Mutating a nanobody against a clostridial Se/S carrier-like protein

The target is a putative Se/S carrier protein-like domain-containing protein from Clostridia.

Target sequence: MEKYYLITFENSSGAMKTERYLKAQNFRLAVMPTPTYITKSCGISIRVEEEQGEKVKQLLERGETIYKNLYKKEENEMRKIL

Starting nanobody, numbered sequentially: QVQLQESGGGLVQAGGSLRLSCAASGRTDSITLMAWFRQTPGKEREFVAAIELKSGDTLYADSVKGRLTISRGNAKNTVSLQMNVLKPDDTAVYYCAAMASDEKGSDFYWGQGTQVTVSS

Folding the sequences together gives this model.
């Protein structure tokens, strides 16, 4: 099972703004459907691979762009980090 | 619920074009975003493009930028995907998707898919 980071959003506008911001910061990212067990969030999310995880975490902690939560996927488990 | 119907798939020669369409029906008032994904056998479903219906803002996967264009259709809650300069690697089942929001969160709905086959 792959390990990655997942950014979730309140709404699609937030997802689009953050996608543009992270691409401008040279992140490699993928848009994906939000897993169904993550409720109360926008149905699209941004996946960032594990090697970029600490950089994206710090960027979000500094408030450089909008988001709802940051999760880390490990094996069969999705753990909320932010 | 929301139901999605894709159309426009088929067989096309490399370098050719296709236009896919998707119409949403049912409880469509809460749809905020519509999107296209695609899938080849043995692979995960891959994001292609999305459009926010109210603003017209779009997102594209890097692999399709400049070749595929998502736009809102003439009818409400309808989107299309214009596919130009098609390559064999674009062969896939293309799925329409819609995101509908309500007080309990966002629901993500899928169509049945339409096959696109690009031959050399």
């Amino acid at each position: 099972m792959e390990k990655y980071y997942l950014i979730t959003f309140e709404n699609s506008s937030g997802a689009m703004k953050t996608e543009r911001y992270l691409k401008a910061q040279n992140f490699r990212l993928a848009v994906m459907p939000t897993p169904t067990y993550i409720t109360k969030s926008c149905g699209i999310s941004i996946r960032v691979e594990e090697e970029q995880g600490e950089k994206v975490k710090q960027l979000l902690e500094r408030g450089e762009t909008i988001y709802k939560n940051l999760y880390k996927k490990e094996e069969n488990e999705m753990r909320k980090i932010l | 619920q929301v139901q999605l119907q894709e159309s426009g798939g088929g067989l096309v020669q490399a370098g050719g074009s296709l236009r896919l369409s998707c119409a949403a029906s049912g409880r469509t008032d809460s749809i905020t975003l519509m999107a296209w994904f695609r899938q080849t056998p043995g692979k995960e479903r891959e994001f292609v493009a999305a459009i926010e219906l109210k603003s017209g803002d779009t997102l594209y996967a890097d692999s399709v930028k400049g070749r595929l264009t998502i736009s809102r259709g003439n009818a409400k809650n309808t989107v299309s995907l214009q596919m130009n300069v098609l390559k064999p690697d674009d062969t896939a089942v293309y799925y329409c998707a819609a995101m509908a929001s309500d007080e309990k969160g966002s629901d993500f709905y899928w169509g049945q898919g339409t096959q696109v086959t690009v031959s050399s």

Every structure and outcome here is computed, and none comes from a binding measurement.

1. Does aspartate in place of Thr32, in CDR1, make this nanobody a better binder? Prediction: Yes, and it becomes the working design. Threonine only grazes the target's Ser12 and aspartate has no lasting contact, so the contacts do not explain the gain.

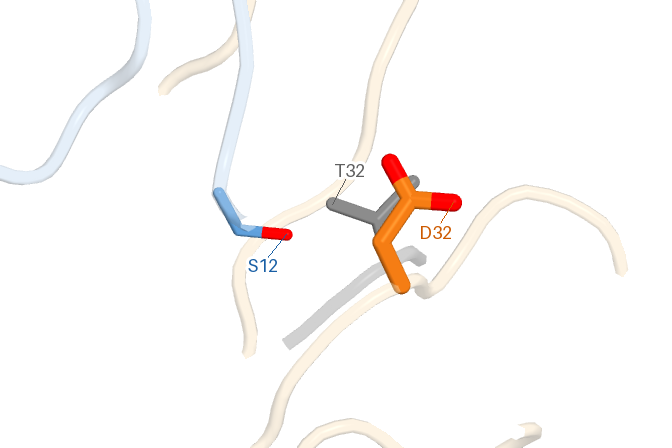
Aspartate (orange) in place of Thr32 (gray), with the target's Ser12 (blue). In every panel, a dashed line is a polar contact in that particular model; only those that persist from model to model count as bonds in the text.

2. Does phenylalanine in place of Leu59, in CDR2, lose or gain affinity against the working design? Prediction: It loses a great deal. Both side chains lie against the target's Met16, Glu19 and Val31, but the binder's Glu52 loses its hydrogen bond to the backbone of target Ser13. The larger ring may disturb the neighbouring fit.

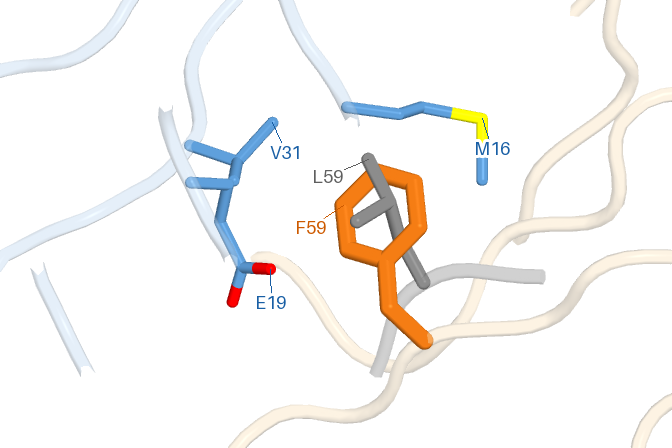
Phenylalanine in place of Leu59, with target Met16, Glu19 and Val31.

3. Are arginine in place of Asp57 (CDR2) and tyrosine in place of Phe108 (CDR3) beneficial? Prediction: No, the pair is detrimental. Arginine makes fuller contact with target Met16. Tyrosine keeps target Pro33 but trades Gly43 and Ile44 for Thr34 and Thr36, hydrogen bonding to the Thr34 backbone. This round cannot separate the two effects.

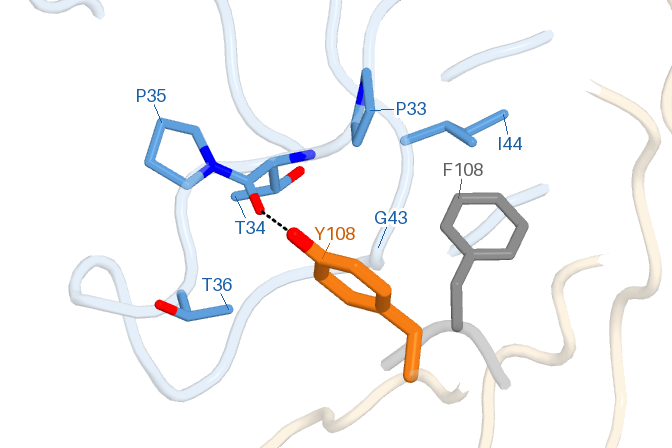
Tyrosine in place of Phe108, with target Pro33, Thr34, Thr36, Gly43 and Ile44.

4. Does asparagine in place of Leu59 make a better binder? Prediction: No, a far worse one, with no reliable placement on the target. A small polar amide probably cannot replace leucine against the target's hydrophobic Met16 and Val31.

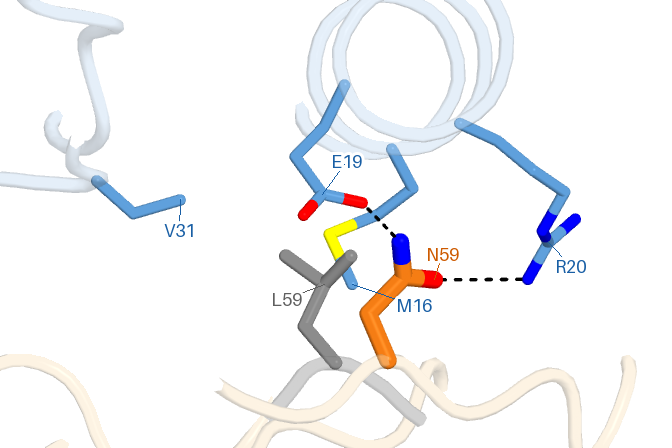
Asparagine in place of Leu59, with target Met16, Glu19 and Val31.

5. Is affinity lost or gained with histidine in place of Leu59 and asparagine in place of Ser106 (CDR3)? Prediction: It is lost. Histidine keeps target Met16 and hydrogen bonds to Glu19, but leaves Val31. Asparagine gives up serine's hydrogen bonds to the target backbone at Ser41 and Gly43, and the binder's Glu52 loses its bonds to target Ser12 and Ser13. Either mutation could be responsible.

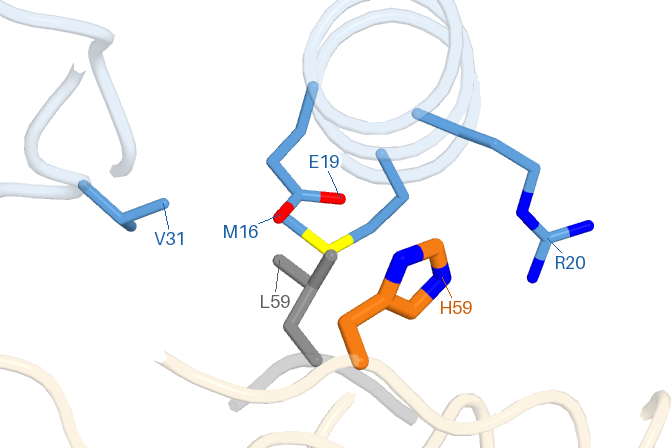
Histidine in place of Leu59, with target Met16, Glu19 and Val31.

6. Can threonine in place of Ile51 and asparagine in place of Asp57, both in CDR2, be regarded as beneficial? Prediction: Yes, and both join the working design. Position 51 has no stable target contact before or after, while position 57 sheds its negative charge and still only brushes target Met16. The contacts offer no clear reason.

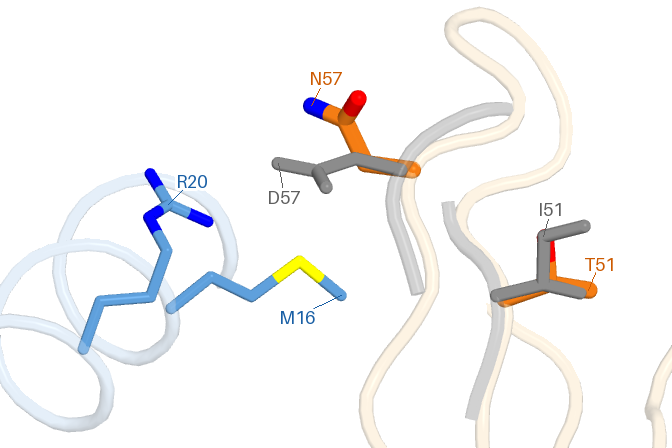
Threonine in place of Ile51 and asparagine in place of Asp57, with target Met16 and Arg20.

7. Do asparagine in place of Thr58 (CDR2) and leucine in place of Gly105 (CDR3) improve the binder? Prediction: No, it is far worse. Both positions remain marginal contacts, but the binder's Glu44 loses a salt bridge to target Arg47, and its Ser106 a hydrogen bond to target Gly43. The loop may need glycine's flexibility, though that mutation is not isolated.

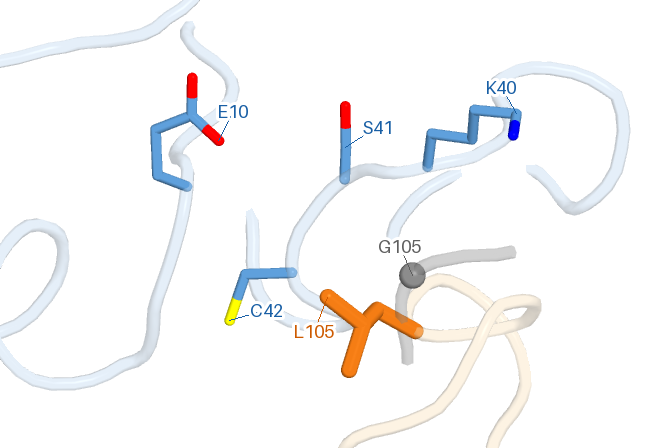
Leucine in place of Gly105, with target Glu10, Lys40 and Ser41.

8. Does affinity fall or rise with phenylalanine in place of Glu52 (CDR2) and glycine in place of Leu59? Prediction: It falls sharply, and the binder docks differently. Phenylalanine cannot make glutamate's hydrogen bonds to target Ser12 and Ser13. It instead covers target Ala15 and leucine's former partners, Met16, Glu19 and Val31, while glycine scarcely reaches Val31.

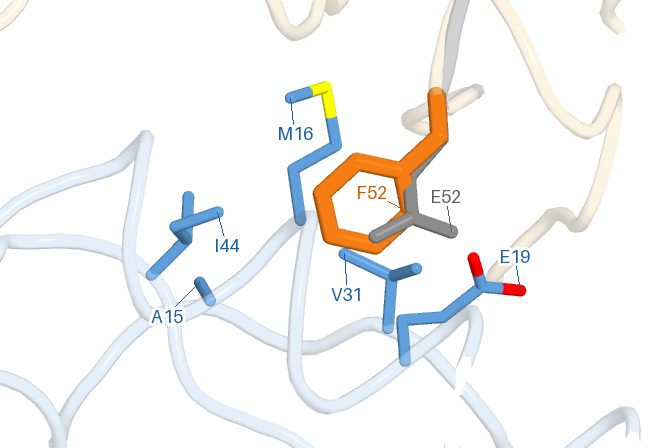
Phenylalanine in place of Glu52, with the old binder overlaid on the new pose beside target Ala15, Met16, Glu19 and Val31.

9. Do tyrosine in place of Leu33 (CDR1) and lysine in place of Asn57 help engage the target? Prediction: No, they are highly detrimental, and no dependable complex emerges. Tyrosine may be too bulky where leucine meets target Ile44, or lysine's charge may be unwelcome near target Met16.

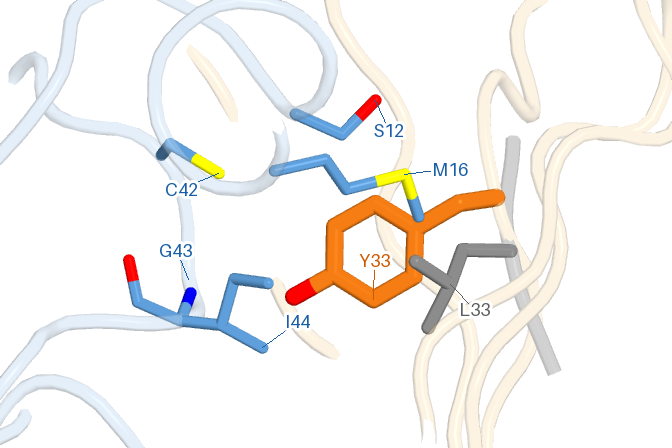
Tyrosine in place of Leu33, with target Ser12, Met16 and Ile44.

10. Does tyrosine in place of Leu59 make a better binder? Prediction: No, a much worse one, whose position on the target is uncertain. As with phenylalanine, the surface formed by target Met16, Glu19 and Val31 seems to suit leucine better than an aromatic ring.

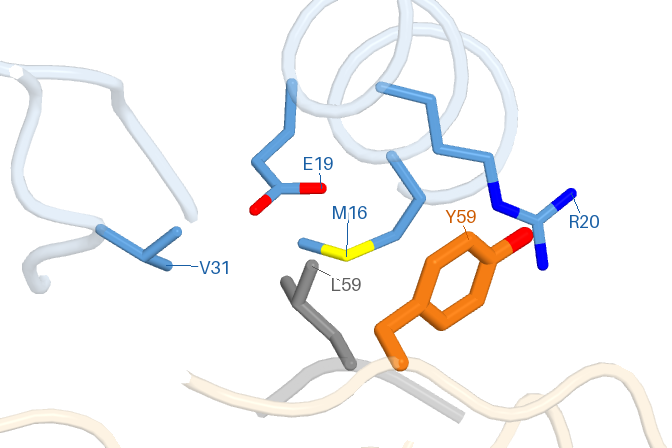
Tyrosine in place of Leu59, with target Met16, Glu19 and Val31.

11. Does tyrosine in place of Phe108, now alone, lose or gain affinity? Prediction: It loses heavily. Tyrosine gains target Thr36 and a hydrogen bond to the Gly43 backbone, but leaves Ile44. The binder's Lys104 and Ser106 lose their backbone pairing with target Lys40 and Ser41, suggesting that accommodating the hydroxyl disturbs CDR3.

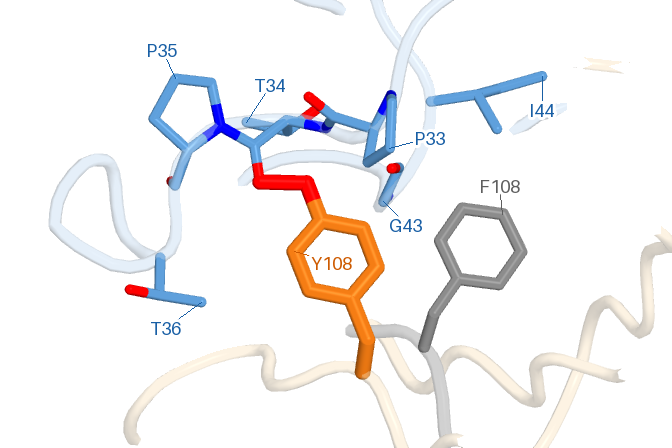
Tyrosine in place of Phe108, with target Pro33, Thr36, Gly43 and Ile44.

12. Are aspartate in place of Glu52 and serine in place of Thr58 beneficial? Prediction: No, they are strongly detrimental. Aspartate keeps the hydrogen bond to target Ser12 but loses the one to the Ser13 backbone, plausibly because it is shorter. Position 58 stays peripheral, and CDR3 loses backbone pairing with target Lys40 and Ser41. Neither mutation can be blamed alone.

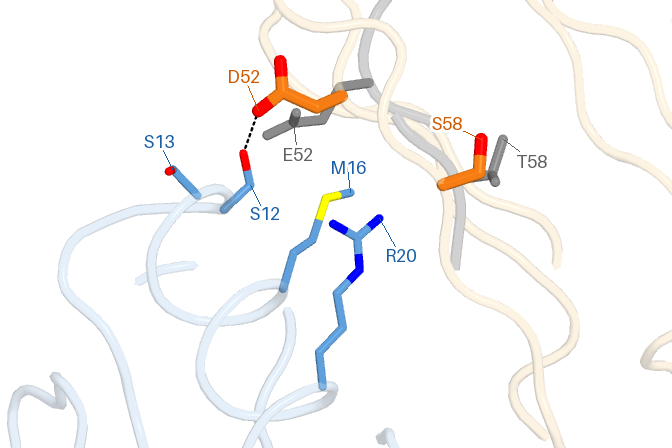
Aspartate in place of Glu52 and serine in place of Thr58, with target Ser12, Ser13, Met16 and Arg20.

13. Does isoleucine in place of Glu52 improve the binder? Prediction: No, it is far worse. Isoleucine still meets target Met16 but cannot hydrogen bond to Ser12 or Ser13. This single mutation suggests that nonpolar contact is no substitute for those bonds.

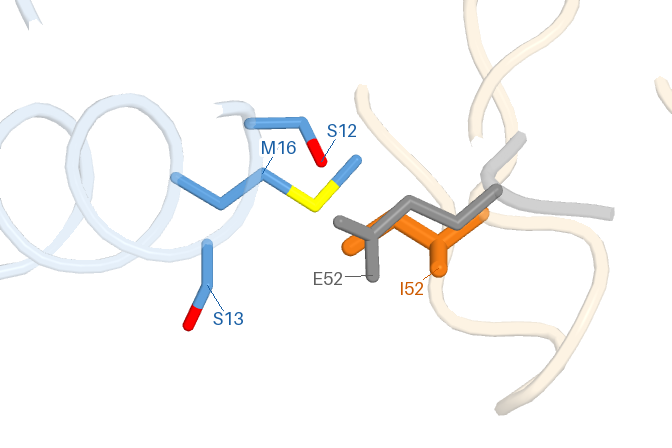
Isoleucine in place of Glu52, with target Ser12, Ser13 and Met16.

14. Is affinity lost or gained with tyrosine in place of Asn57 and histidine in place of Phe108? Prediction: Much is lost. The binder shifts, and tyrosine settles against target Met16. Histidine leaves target Pro33 and Ile44 for Thr34 and Thr36, bonding to the Thr34 backbone. A polar ring may draw CDR3 away from its hydrophobic partners, although tyrosine could contribute too.

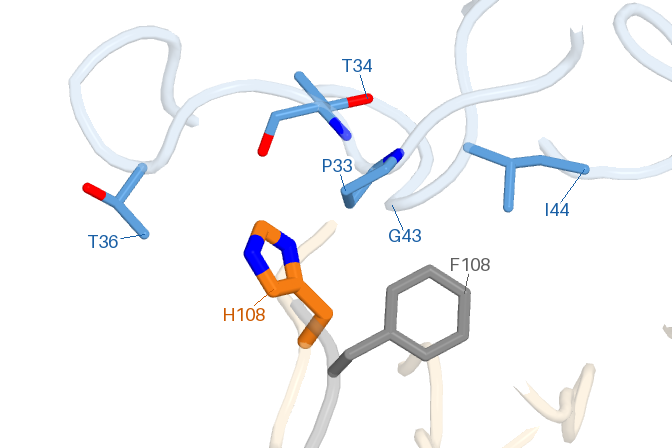
Histidine in place of Phe108, with target Pro33, Thr34, Thr36 and Ile44.

15. Can threonine in place of Ser106 and tyrosine in place of Phe108 be considered beneficial? Prediction: No, they are very detrimental. In a shifted pose, threonine bonds to the backbone of target Ser41 but lacks serine's backbone pairing with Ser41 and Gly43. Tyrosine bonds to the target backbone at Thr34 and Gly43 and again leaves Ile44. The new bonds apparently do not repay the losses.

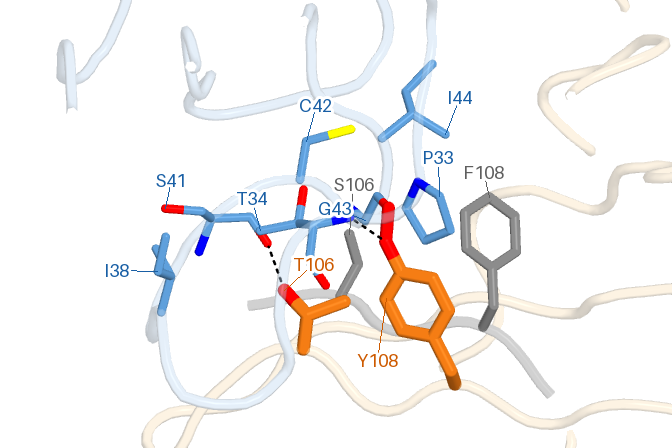
Threonine in place of Ser106 and tyrosine in place of Phe108, with target Thr34, Ser41, Gly43 and Ile44.

16. Do serine in place of Glu103 (CDR3) and leucine in place of Phe108 make a better binder? Prediction: Yes, and both enter the working design. Position 103 loses its backbone hydrogen bond to target Lys40, while leucine preserves phenylalanine's contacts with target Pro33, Gly43 and Ile44. The binder's Met99 trades target Ile44 for Ser12, among other rearrangements. Leucine may fit more comfortably, but the credit belongs to the pair.

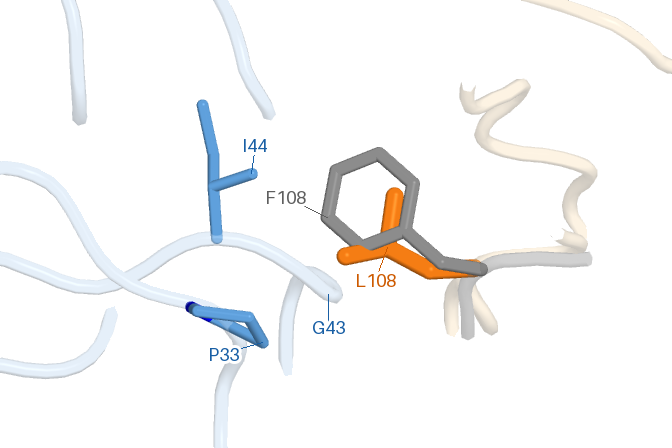
Leucine in place of Phe108, with target Pro33, Gly43 and Ile44.

17. Does proline in place of Leu108 lose or gain affinity? Prediction: It loses affinity. Proline gives up target Pro33 and Ile44 and only skims Gly43, and the binder's Lys104 loses its backbone bond to target Lys40. Proline's short reach and rigid backbone are likely causes.

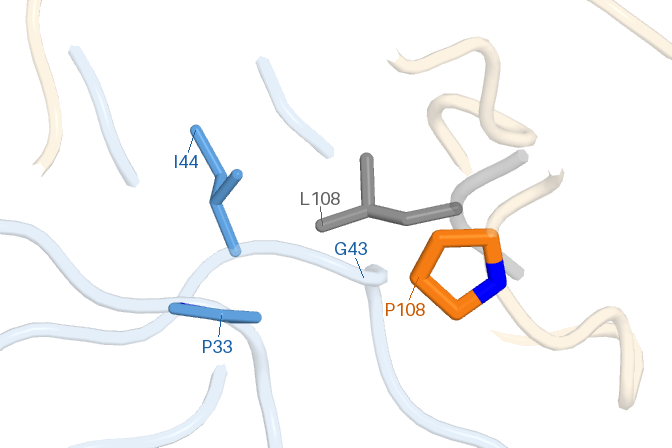
Proline in place of Leu108, with target Pro33, Gly43 and Ile44.

The best design comes from round 16 and carries Asp32, Thr51, Asn57, Ser103 and Leu108. It is predicted to be far better than the start, with a confidently modelled interface.

Final sequence: QVQLQESGGGLVQAGGSLRLSCAASGRTDSIDLMAWFRQTPGKEREFVAATELKSGNTLYADSVKGRLTISRGNAKNTVSLQMNVLKPDDTAVYYCAAMASDSKGSDLYWGQGTQVTVSS

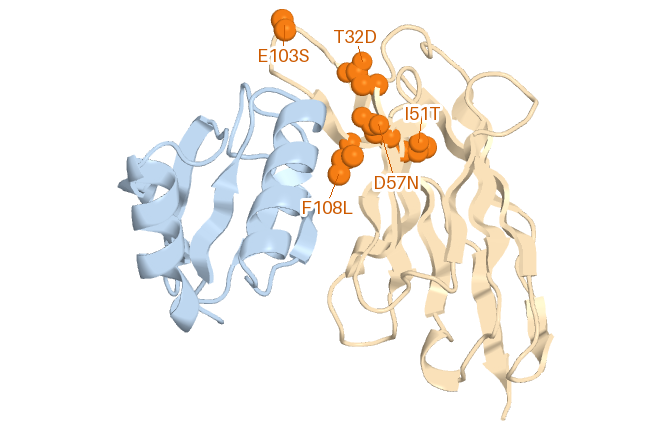
The final complex, with the target pale blue, the binder pale orange and the mutated side chains as orange spheres.

Against the target's helix, the predictions favor glutamate at binder position 52, long and polar enough to bond to target Ser12 and Ser13. At 59 they favor leucine, bridging target Met16 and Glu19 to Val31 on a strand. At 108 they favor leucine or phenylalanine, nonpolar side chains that span target Pro33, Gly43 and Ile44.

They also favor preserving the backbone pairing of binder Lys104 and Ser106 with the target's Lys40 to Gly43 loop, with binder Met99 alongside. The framework adds contacts these rounds leave untested: Phe37 and Trp110 on target Pro33, Phe47 on target Val31, and Asp62 with target Lys23. The predictions disfavor aromatic or polar residues at binder position 59, shorter or nonpolar ones at 52, and polar rings or proline at 108.